# Shaping a nanobody against a cupin domain protein

The target is an (S)-ureidoglycine aminohydrolase cupin domain-containing protein.

Target sequence: MSILTIVDFSAPAKESSEYMPKAEAVLAGDPLQMVHTHFASPCGQLAAGTWEGTCGQWAVNFTESEYCEILEGVSVIRDADGVAKTVRAGDRFLIPAGFKGTWEVVEPCRKVFVSVEFKG

Starting nanobody, numbered sequentially rather than by an antibody scheme: QVQLQESGGGLVQAGGSLRLSCAASGSISSIDYMGWYRQAPGKEREFVAAIFSSGITYYRDSVKGRFTISRDNAKNTVYLQMNSLKPEDTAVYYCAAVRLLRYGAQAYWGQGTQVTVSS

Predicted structure:
């Protein structure tokens, strides 16, 4: 398999999308999001790229496990009981599938992500 | 299916108070949070306040300190206590029950109750 099959996140993304969370999930601000997809498997179980978000807070239900590395900014992740985890540039973590809570962008935030969902 | 019945709206002078109620019935065990949204004529519906099943609450910045959301679990009823009302608070207030989905949310809506704040 060629070296050219290696996906380099410094190269242009294959697809970029801009979106807002659904209105009924937004709890504060106008958290506009941009996703730059660098890889998506044909089966749809693996995706990787970068994400950017503006300030705001929205309710989340992670049905996928997601590795995150924060590149810039500050976010606060809260579980269903409101217990908070603050993440900032240099932080690396995995959000396991089944996590519900909120994501708050406190300073415009950018991250690398790899998400995995096993469809069975 | 979830049914929501709002009550408590009305006409009030600026600086006054109102208490909204939202009674929920049906299949409410899967609901992650209940809340209040409002819509003024010619404007988009906007978030006001939410209370999660855990009891944690969230508020729109412009109502923080003036509005309080609360819940009576025995009655499956959510309340919005609105104090220090301003003309800018005039809107139809909608109760919502929200189930978080894999890629978004499913909301059940009440019919709305009018709140009018006169100067």
């Amino acid at each position: 398999m060629s070296i050219l099959t290696i996906v380099d996140f410094s190269a242009p993304a294959k697809e970029s999308s801009e979106y807002m969370p659904k209105a009924e999930a937004v709890l504060a601000g106008d958290p506009l999001q941009m996703v730059h997809t660098h890889f998506a498997s044909p089966c749809g179980q693996l995706a990787a790229g970068t994400w950017e978000g503006t300030c705001g807070q929205w309710a989340v239900n992670f049905t996928e496990s997601e590795y995150c590395e924060i590149l810039e900014g500050v976010s606060v992740i809260r579980d269903a009981d409101g217990v908070a985890k603050t993440v900032r540039a240099g932080d690396r973590f995995l959000i396991p599938a089944g996590f519900k809570g909120t994501w708050e962008v406190v300073e415009p935030c950018r991250k690398v992500f790899v998400s995995v969902e096993f469809k069975g | 299916q979830v049914q929501l019945q709002e009550s408590g709206g009305g006409l009030v002078q600026a600086g006054g108070s109102l208490r909204l109620s939202c009674a929920a019935s049906g299949s409410i065990s899967s609901i992650d949070y209940m809340g209040w949204y409002r819509q003024a004529p010619g404007k988009e519906r906007e978030f006001v306040a939410a209370i999660f099943s855990s009891g944690i609450t969230y508020y729109r910045d412009s109502v923080k300190g003036r509005f309080t959301i609360s819940r009576d679990n025995a009655k499956n009823t959510v309340y919005l206590q609105m104090n220090s009302l301003k003309p800018e608070d005039t809107a139809v207030y909608y109760c919502a029950a929200v189930r978080l989905l894999r890629y978004g949310a499913q909301a059940y809506w009440g019919q709305g109750t009018q709140v009018t704040v006169s100067s």

The structures and binding effects here are computed estimates that still need experimental confirmation.

## CDR3 and the strand around target Asn61

The first trial is Leu100Asn, in the binder's CDR3 loop. The leucine rests against target Ala59, and its backbone hydrogen-bonds to target Asn61. The modeled complex suggests that Leu100Asn loosens binding compared with the starting design. The variant has no reliably predicted placement, so its contacts are unknown, but a polar amide is probably a poor substitute for leucine against alanine's methyl group. The starting design remains the template, the best design so far and the base for the next change.

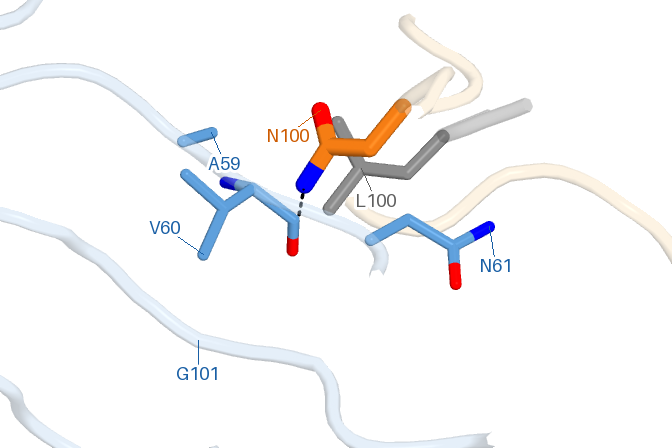
Leu100Asn beside target Ala59, Val60 and Asn61, with the old side chain in gray, the new one in orange and target residues in blue. Here and below, any dashes link polar atoms that lie close in one sampled model; a bond that most other predictions lack is treated as absent in the text.

Leu101Gln changes the neighboring binder residue, which only grazes target Asn61. This likely makes the binder neither tighter nor looser than the template. Glutamine also just brushes Asn61, while binder Arg102 picks up a contact with target Glu64. So little of side chain 101 meets the target that its polarity may hardly matter. The change is not kept.

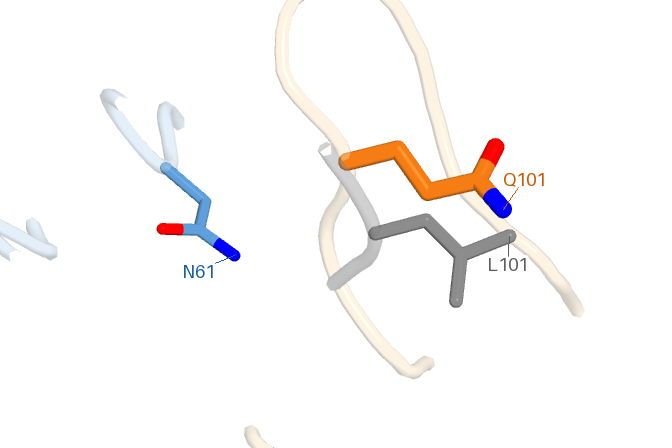
Leu101Gln beside target Asn61.

Leu101Ile replaces the same lightly touching leucine with an isomer that branches closer to the backbone. Following this change, the binder is predicted to bind as strongly as before. Isoleucine makes the same glancing contact with target Asn61, suggesting that the position tolerates a different shape too. The template keeps leucine.

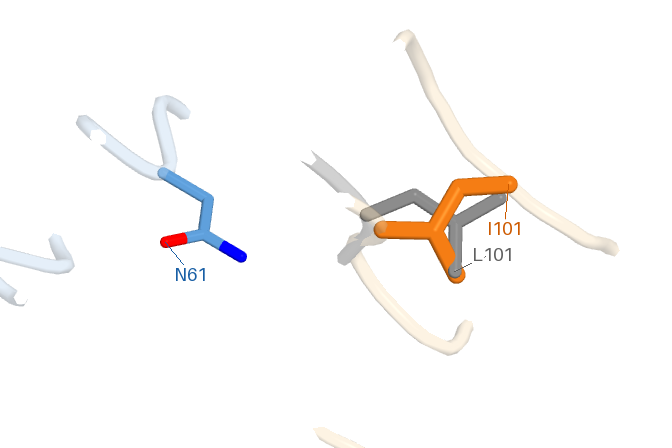
Leu101Ile beside target Asn61.

## CDR2 and the loop around target Ala80

Ser54Gly removes the side chain of a CDR2 serine that hydrogen-bonds to the backbone of target Ala80. Swap in glycine and the nanobody ends up a stronger binder in the prediction. Binder Gly54 and Gly55 both form backbone-to-backbone hydrogen bonds with Ala80, and binder Phe52 gains contacts with target Ala59 and Thr102, although binder Arg102 loses its hydrogen bond to target Thr63. Glycine's small size and flexibility probably let CDR2 settle closer to the target loop. Ser54Gly joins the template.

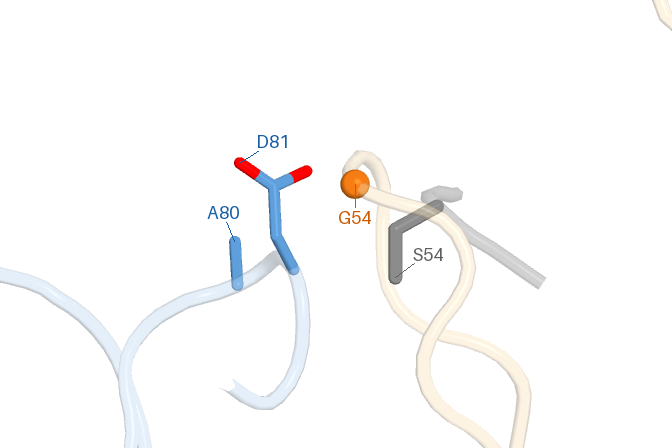
Ser54Gly beside target Ala80 and Asp81.

Phe52Leu replaces the CDR2 ring that now lies against target Leu27, Ala59 and Thr102. Against the target, this variant is predicted to perform far worse than the template. No dependable bound arrangement emerges. Leucine is still hydrophobic, but it may lack the breadth to span those residues, and Phe52 stays.

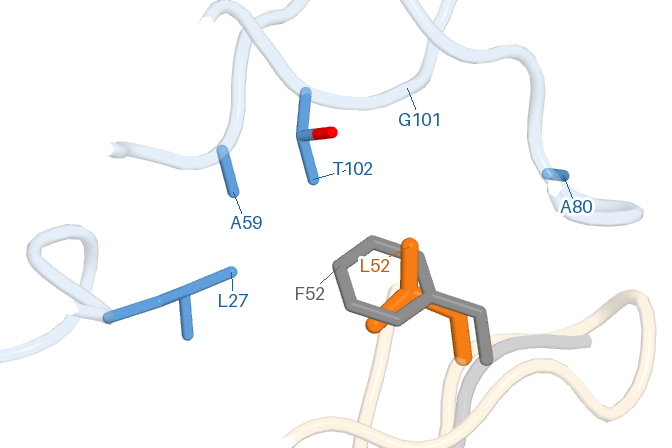
Phe52Leu among target Leu27, Ala59, Ala80 and Thr102.

## CDR3, from target Glu24 to Glu117

Ala105Pro alters a CDR3 alanine that sits just within reach of target Lys22 and Glu24. With proline in place, the binder is predicted to outperform the template by a wide margin. The ring presses against both residues, at a short target helix and the loop leading into it. Binder Tyr33 also gains packing with target Ala59, and binder Leu100 with target Asn61, while binder Arg102 loses packing with target Glu64. Proline plausibly fills a gap while stiffening the loop in a useful shape. Ala105Pro is carried forward alongside Ser54Gly.

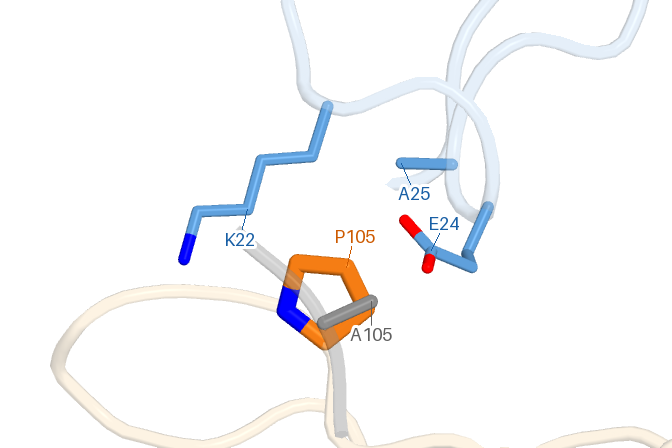
Ala105Pro beside target Lys22, Glu24 and Ala25.

Arg102Tyr changes a binder arginine that leans on target Thr63 and forms a salt bridge with target Glu117, close to the positive charge of target Lys119. The modeled complex suggests that the change weakens binding. Tyrosine keeps the Thr63 contact but cannot make the salt bridge. That attraction seems to be worth more than any relief from repulsion by Lys119, so arginine stays.

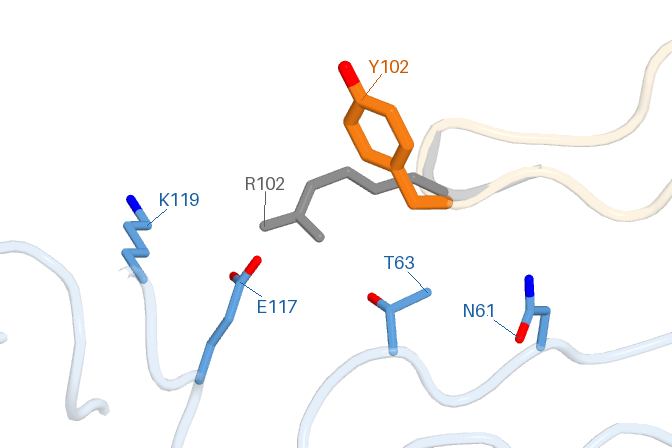
Arg102Tyr with target Thr63, Glu117 and Lys119.

Leu100Thr replaces the binder leucine that now packs against target Ala59, Asn61 and Lys100 and makes a backbone hydrogen bond to Asn61. It likely makes the nanobody a much looser binder than the template. The prediction cannot place the variant with any certainty. Threonine is shorter, more polar and branched next to the backbone, so it probably cannot cover the same surface. The template keeps leucine.

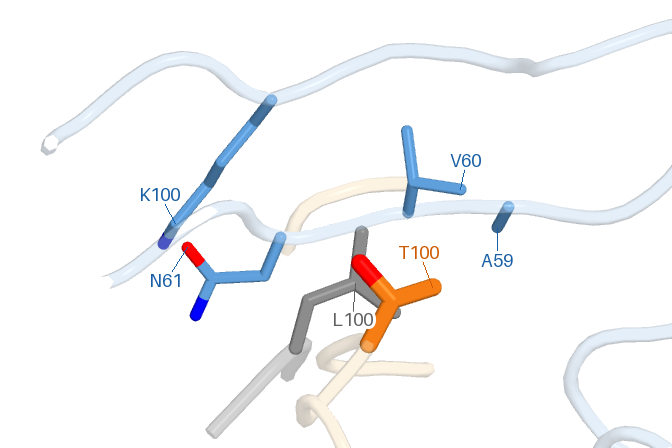
Leu100Thr laid onto the template's pose, with target Ala59, Val60, Asn61 and Lys100.

Leu101Ile comes up again, now in a template where binder Leu101 hydrogen-bonds through its backbone to target Asn61. Following the change, the binder is expected to hold the target as strongly as before. That bond survives, binder Leu100 adds a backbone hydrogen bond to target Lys100, and binder Pro105 reaches target Ala25. Either side chain can support a backbone bond, which may explain the tolerance, but the extra contacts bring no evident benefit. The change is not kept.

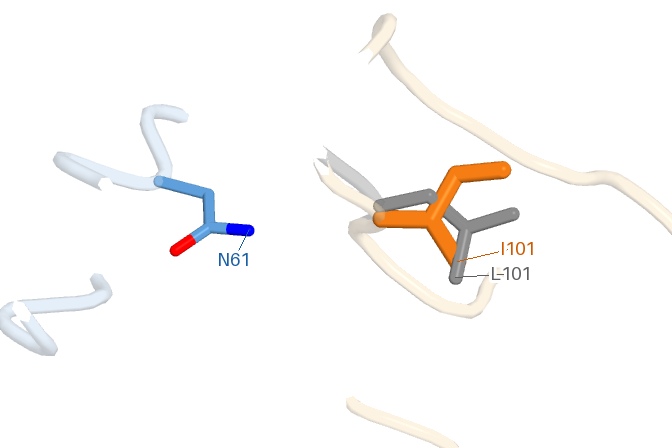
Leu101Ile in the proline-containing template, beside target Asn61.

## The CDR2 face and the base of CDR3

Phe52Leu is also repeated on this template, where the binder's ring still touches target Leu27, Ala59 and Thr102. Swap in leucine and the nanobody ends up a much weaker binder in the model. This time the contacts can be read: leucine only skims target Ala80 and Thr102. Binder Ile56 also loses its packing with Ala80, and binder Tyr58 with target Arg78. The ring appears to help seat its neighbors as well as itself, and it stays.

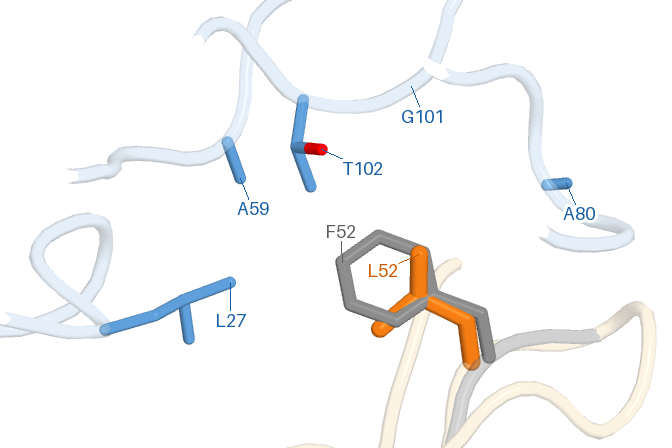
Phe52Leu in the proline-containing template, among target Leu27, Ala59, Ala80 and Thr102.

Val98Ile adds one carbon to a residue at the base of CDR3 that has no lasting contact with the target. This variant is predicted to perform better than the template. Isoleucine makes no lasting contact either, so the interface contacts do not explain the gain. One possibility is that it supports the loop through packing within the nanobody. Val98Ile enters the template with Ser54Gly and Ala105Pro.

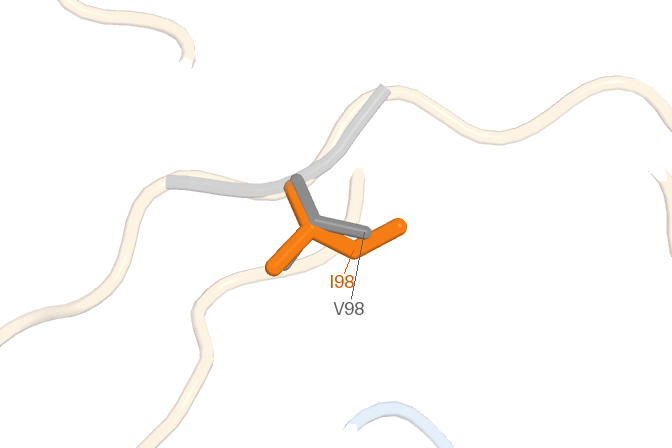
Val98Ile, with no target residue close enough to be drawn.

Phe52Trp enlarges the binder ring that now contacts target Leu27, Ala59, Ala80 and Thr102. With tryptophan in place, the binder roughly matches the template in predicted binding. The new ring gives up Leu27, keeps the others and adds target Gly101. Binder Leu100 also gains packing with target Lys100, and binder Leu101 a backbone hydrogen bond to target Asn61. Either aromatic side chain seems broad enough for this patch, and the template retains phenylalanine.

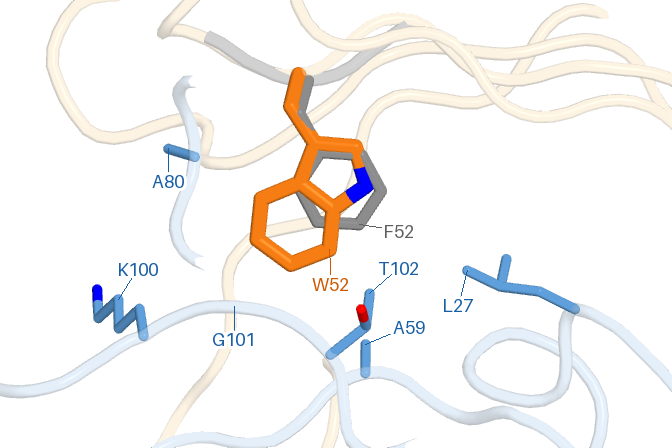
Phe52Trp among target Leu27, Ala59, Ala80, Gly101 and Thr102.

Gly54Asn adds a side chain where the binder's backbone hydrogen-bonds to the backbone of target Ala80. The modeled complex suggests that this loosens binding sharply. Asparagine makes its own hydrogen bond to that backbone and touches target Ala80 and Asp81. However, binder Phe52 and Ile56 both lose their packing with Ala80, and Ile56 loses its backbone bond to it. The added bulk probably holds the two loops apart, so glycine stays.

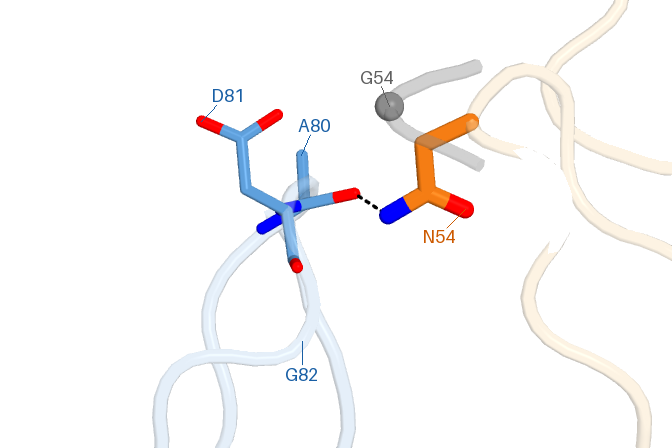
Gly54Asn beside target Ala80, Asp81 and Gly82.

Phe52Val puts a small, branched side chain in place of the binder ring spanning target Leu27, Ala59, Ala80 and Thr102. Following this change, the binder is predicted to bind far more weakly. Valine reaches only Ala80. Binder Gly54 and Ile56 lose their backbone bonds to that residue, and Ile56 no longer packs against it. As with leucine, hydrophobicity without a broad ring seems insufficient to seat CDR2. The change is dropped.

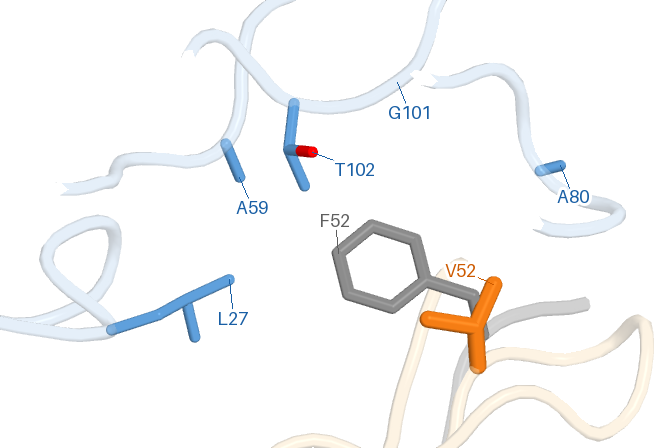
Phe52Val among target Leu27, Ala59, Ala80 and Thr102.

## CDR1 and target Lys100

Asp32Glu lengthens a CDR1 aspartate that both packs against target Lys100 and forms a salt bridge with it. Swap in glutamate and the computed result is a much weaker binder. The salt bridge remains, but the packing disappears, as does the backbone bond between binder Gly54 and target Ala80. Since the charge is unchanged, the likely problem is reach: accommodating a longer side chain may shift the binder on the target. Aspartate stays.

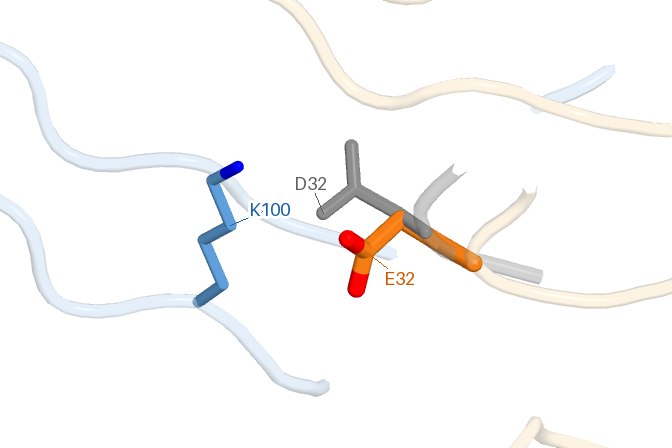
Asp32Glu beside target Lys100.

## Contacts around target Ala80 and Ala59

Ile56Gln changes a CDR2 isoleucine that lies along target Ala80, Asp81 and Gly82 and shares a backbone hydrogen bond with Ala80. Against the target, the variant is expected to perform on par with the template. Glutamine keeps the backbone bond but packs only against Gly82. The main chain may therefore matter more here than a hydrophobic side chain does. The template is unchanged.

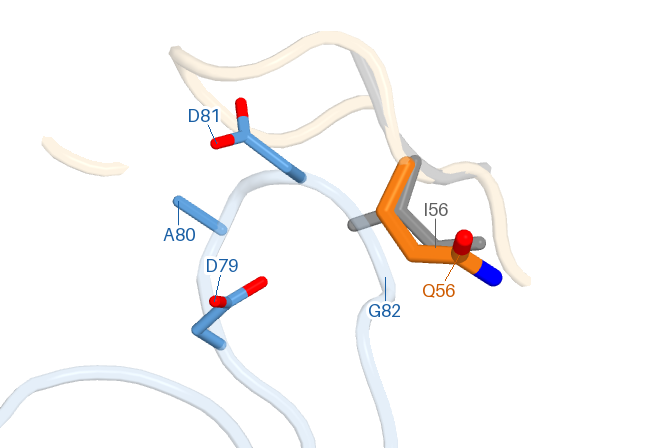
Ile56Gln along target Asp79, Ala80, Asp81 and Gly82.

Leu100Ser shortens the binder leucine that covers target Ala59 and Asn61 and bonds to Asn61 through its backbone. It likely makes for a far looser binder than the template. As with asparagine and threonine, the variant's position on the target is uncertain. All three replacements are smaller and more polar than leucine, which points to a need for hydrophobic bulk, though the trials do not separate size from polarity. Leucine stays.

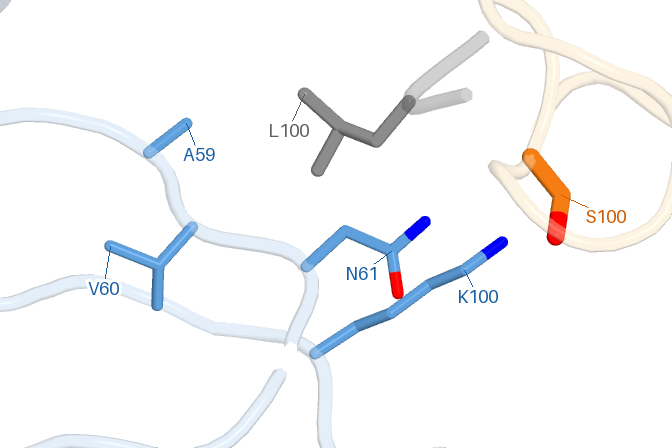
Leu100Ser laid onto the template's pose, with target Ala59, Val60, Asn61 and Lys100.

Gly54Ser restores the binder's original serine where glycine makes a backbone-to-backbone bond with target Ala80. With serine in place, the binder is predicted to fall far short of the template. Serine hydrogen-bonds to the Ala80 backbone and touches target Asp81, but binder Phe52 loses target Ala59, Ala80 and Thr102. As with asparagine, a side chain here seems to win local contacts at its neighbors' expense. The template keeps glycine.

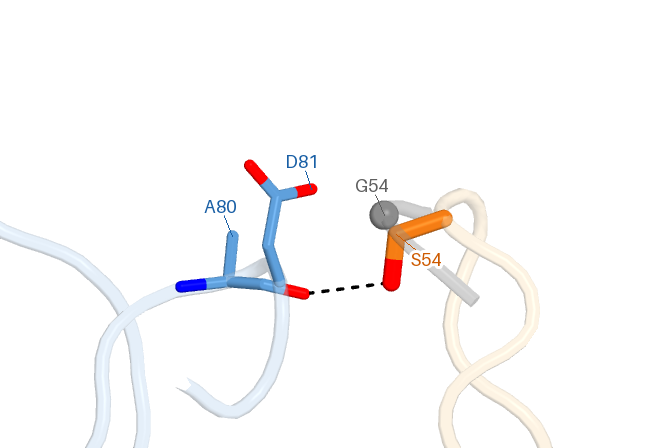
Gly54Ser beside target Ala80 and Asp81.

## The whole interface

The best design overall is Ser54Gly/Val98Ile/Ala105Pro. It is predicted to bind far better than the starting nanobody, and its interface is modeled with confidence.

Final sequence: QVQLQESGGGLVQAGGSLRLSCAASGSISSIDYMGWYRQAPGKEREFVAAIFSGGITYYRDSVKGRFTISRDNAKNTVYLQMNSLKPEDTAVYYCAAIRLLRYGPQAYWGQGTQVTVSS

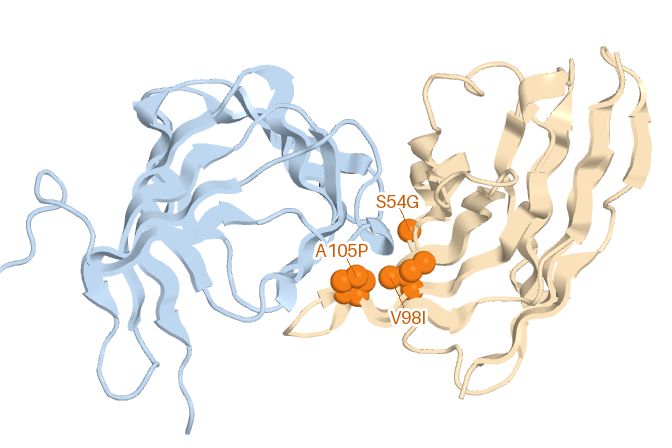
The final complex, with the target in pale blue, the binder in pale orange and the side chains that differ from the start as orange spheres.

The predictions favor a binder that covers the surface around target Ala59 with two substantial hydrophobic side chains. One is an aromatic ring at binder position 52, where phenylalanine and tryptophan do about equally well. The other is leucine at binder position 100, whose backbone also bonds to target Asn61. Binder Phe47 and Tyr58 meet target Leu27, and binder Tyr33, Tyr37, Ala107 and Trp109 gather around target Glu24, though no trial tests these residues.

For loop shape, the predictions favor glycine at binder position 54, next to target Ala80, and proline at 105, against target Lys22, Glu24 and Ala25. Isoleucine at binder position 98 helps without steady target contact. For charge, they favor the short binder Asp32 opposite target Lys100, and binder Arg102 in salt bridges with target Glu64 and Glu117. Binder positions 56 and 101 tolerate the replacements tried.

The binder changes to avoid, according to these predictions, are smaller aliphatic residues at 52, small polar residues at 100, an added side chain at 54, a longer acid at 32 and trading the positive charge at 102 for tyrosine.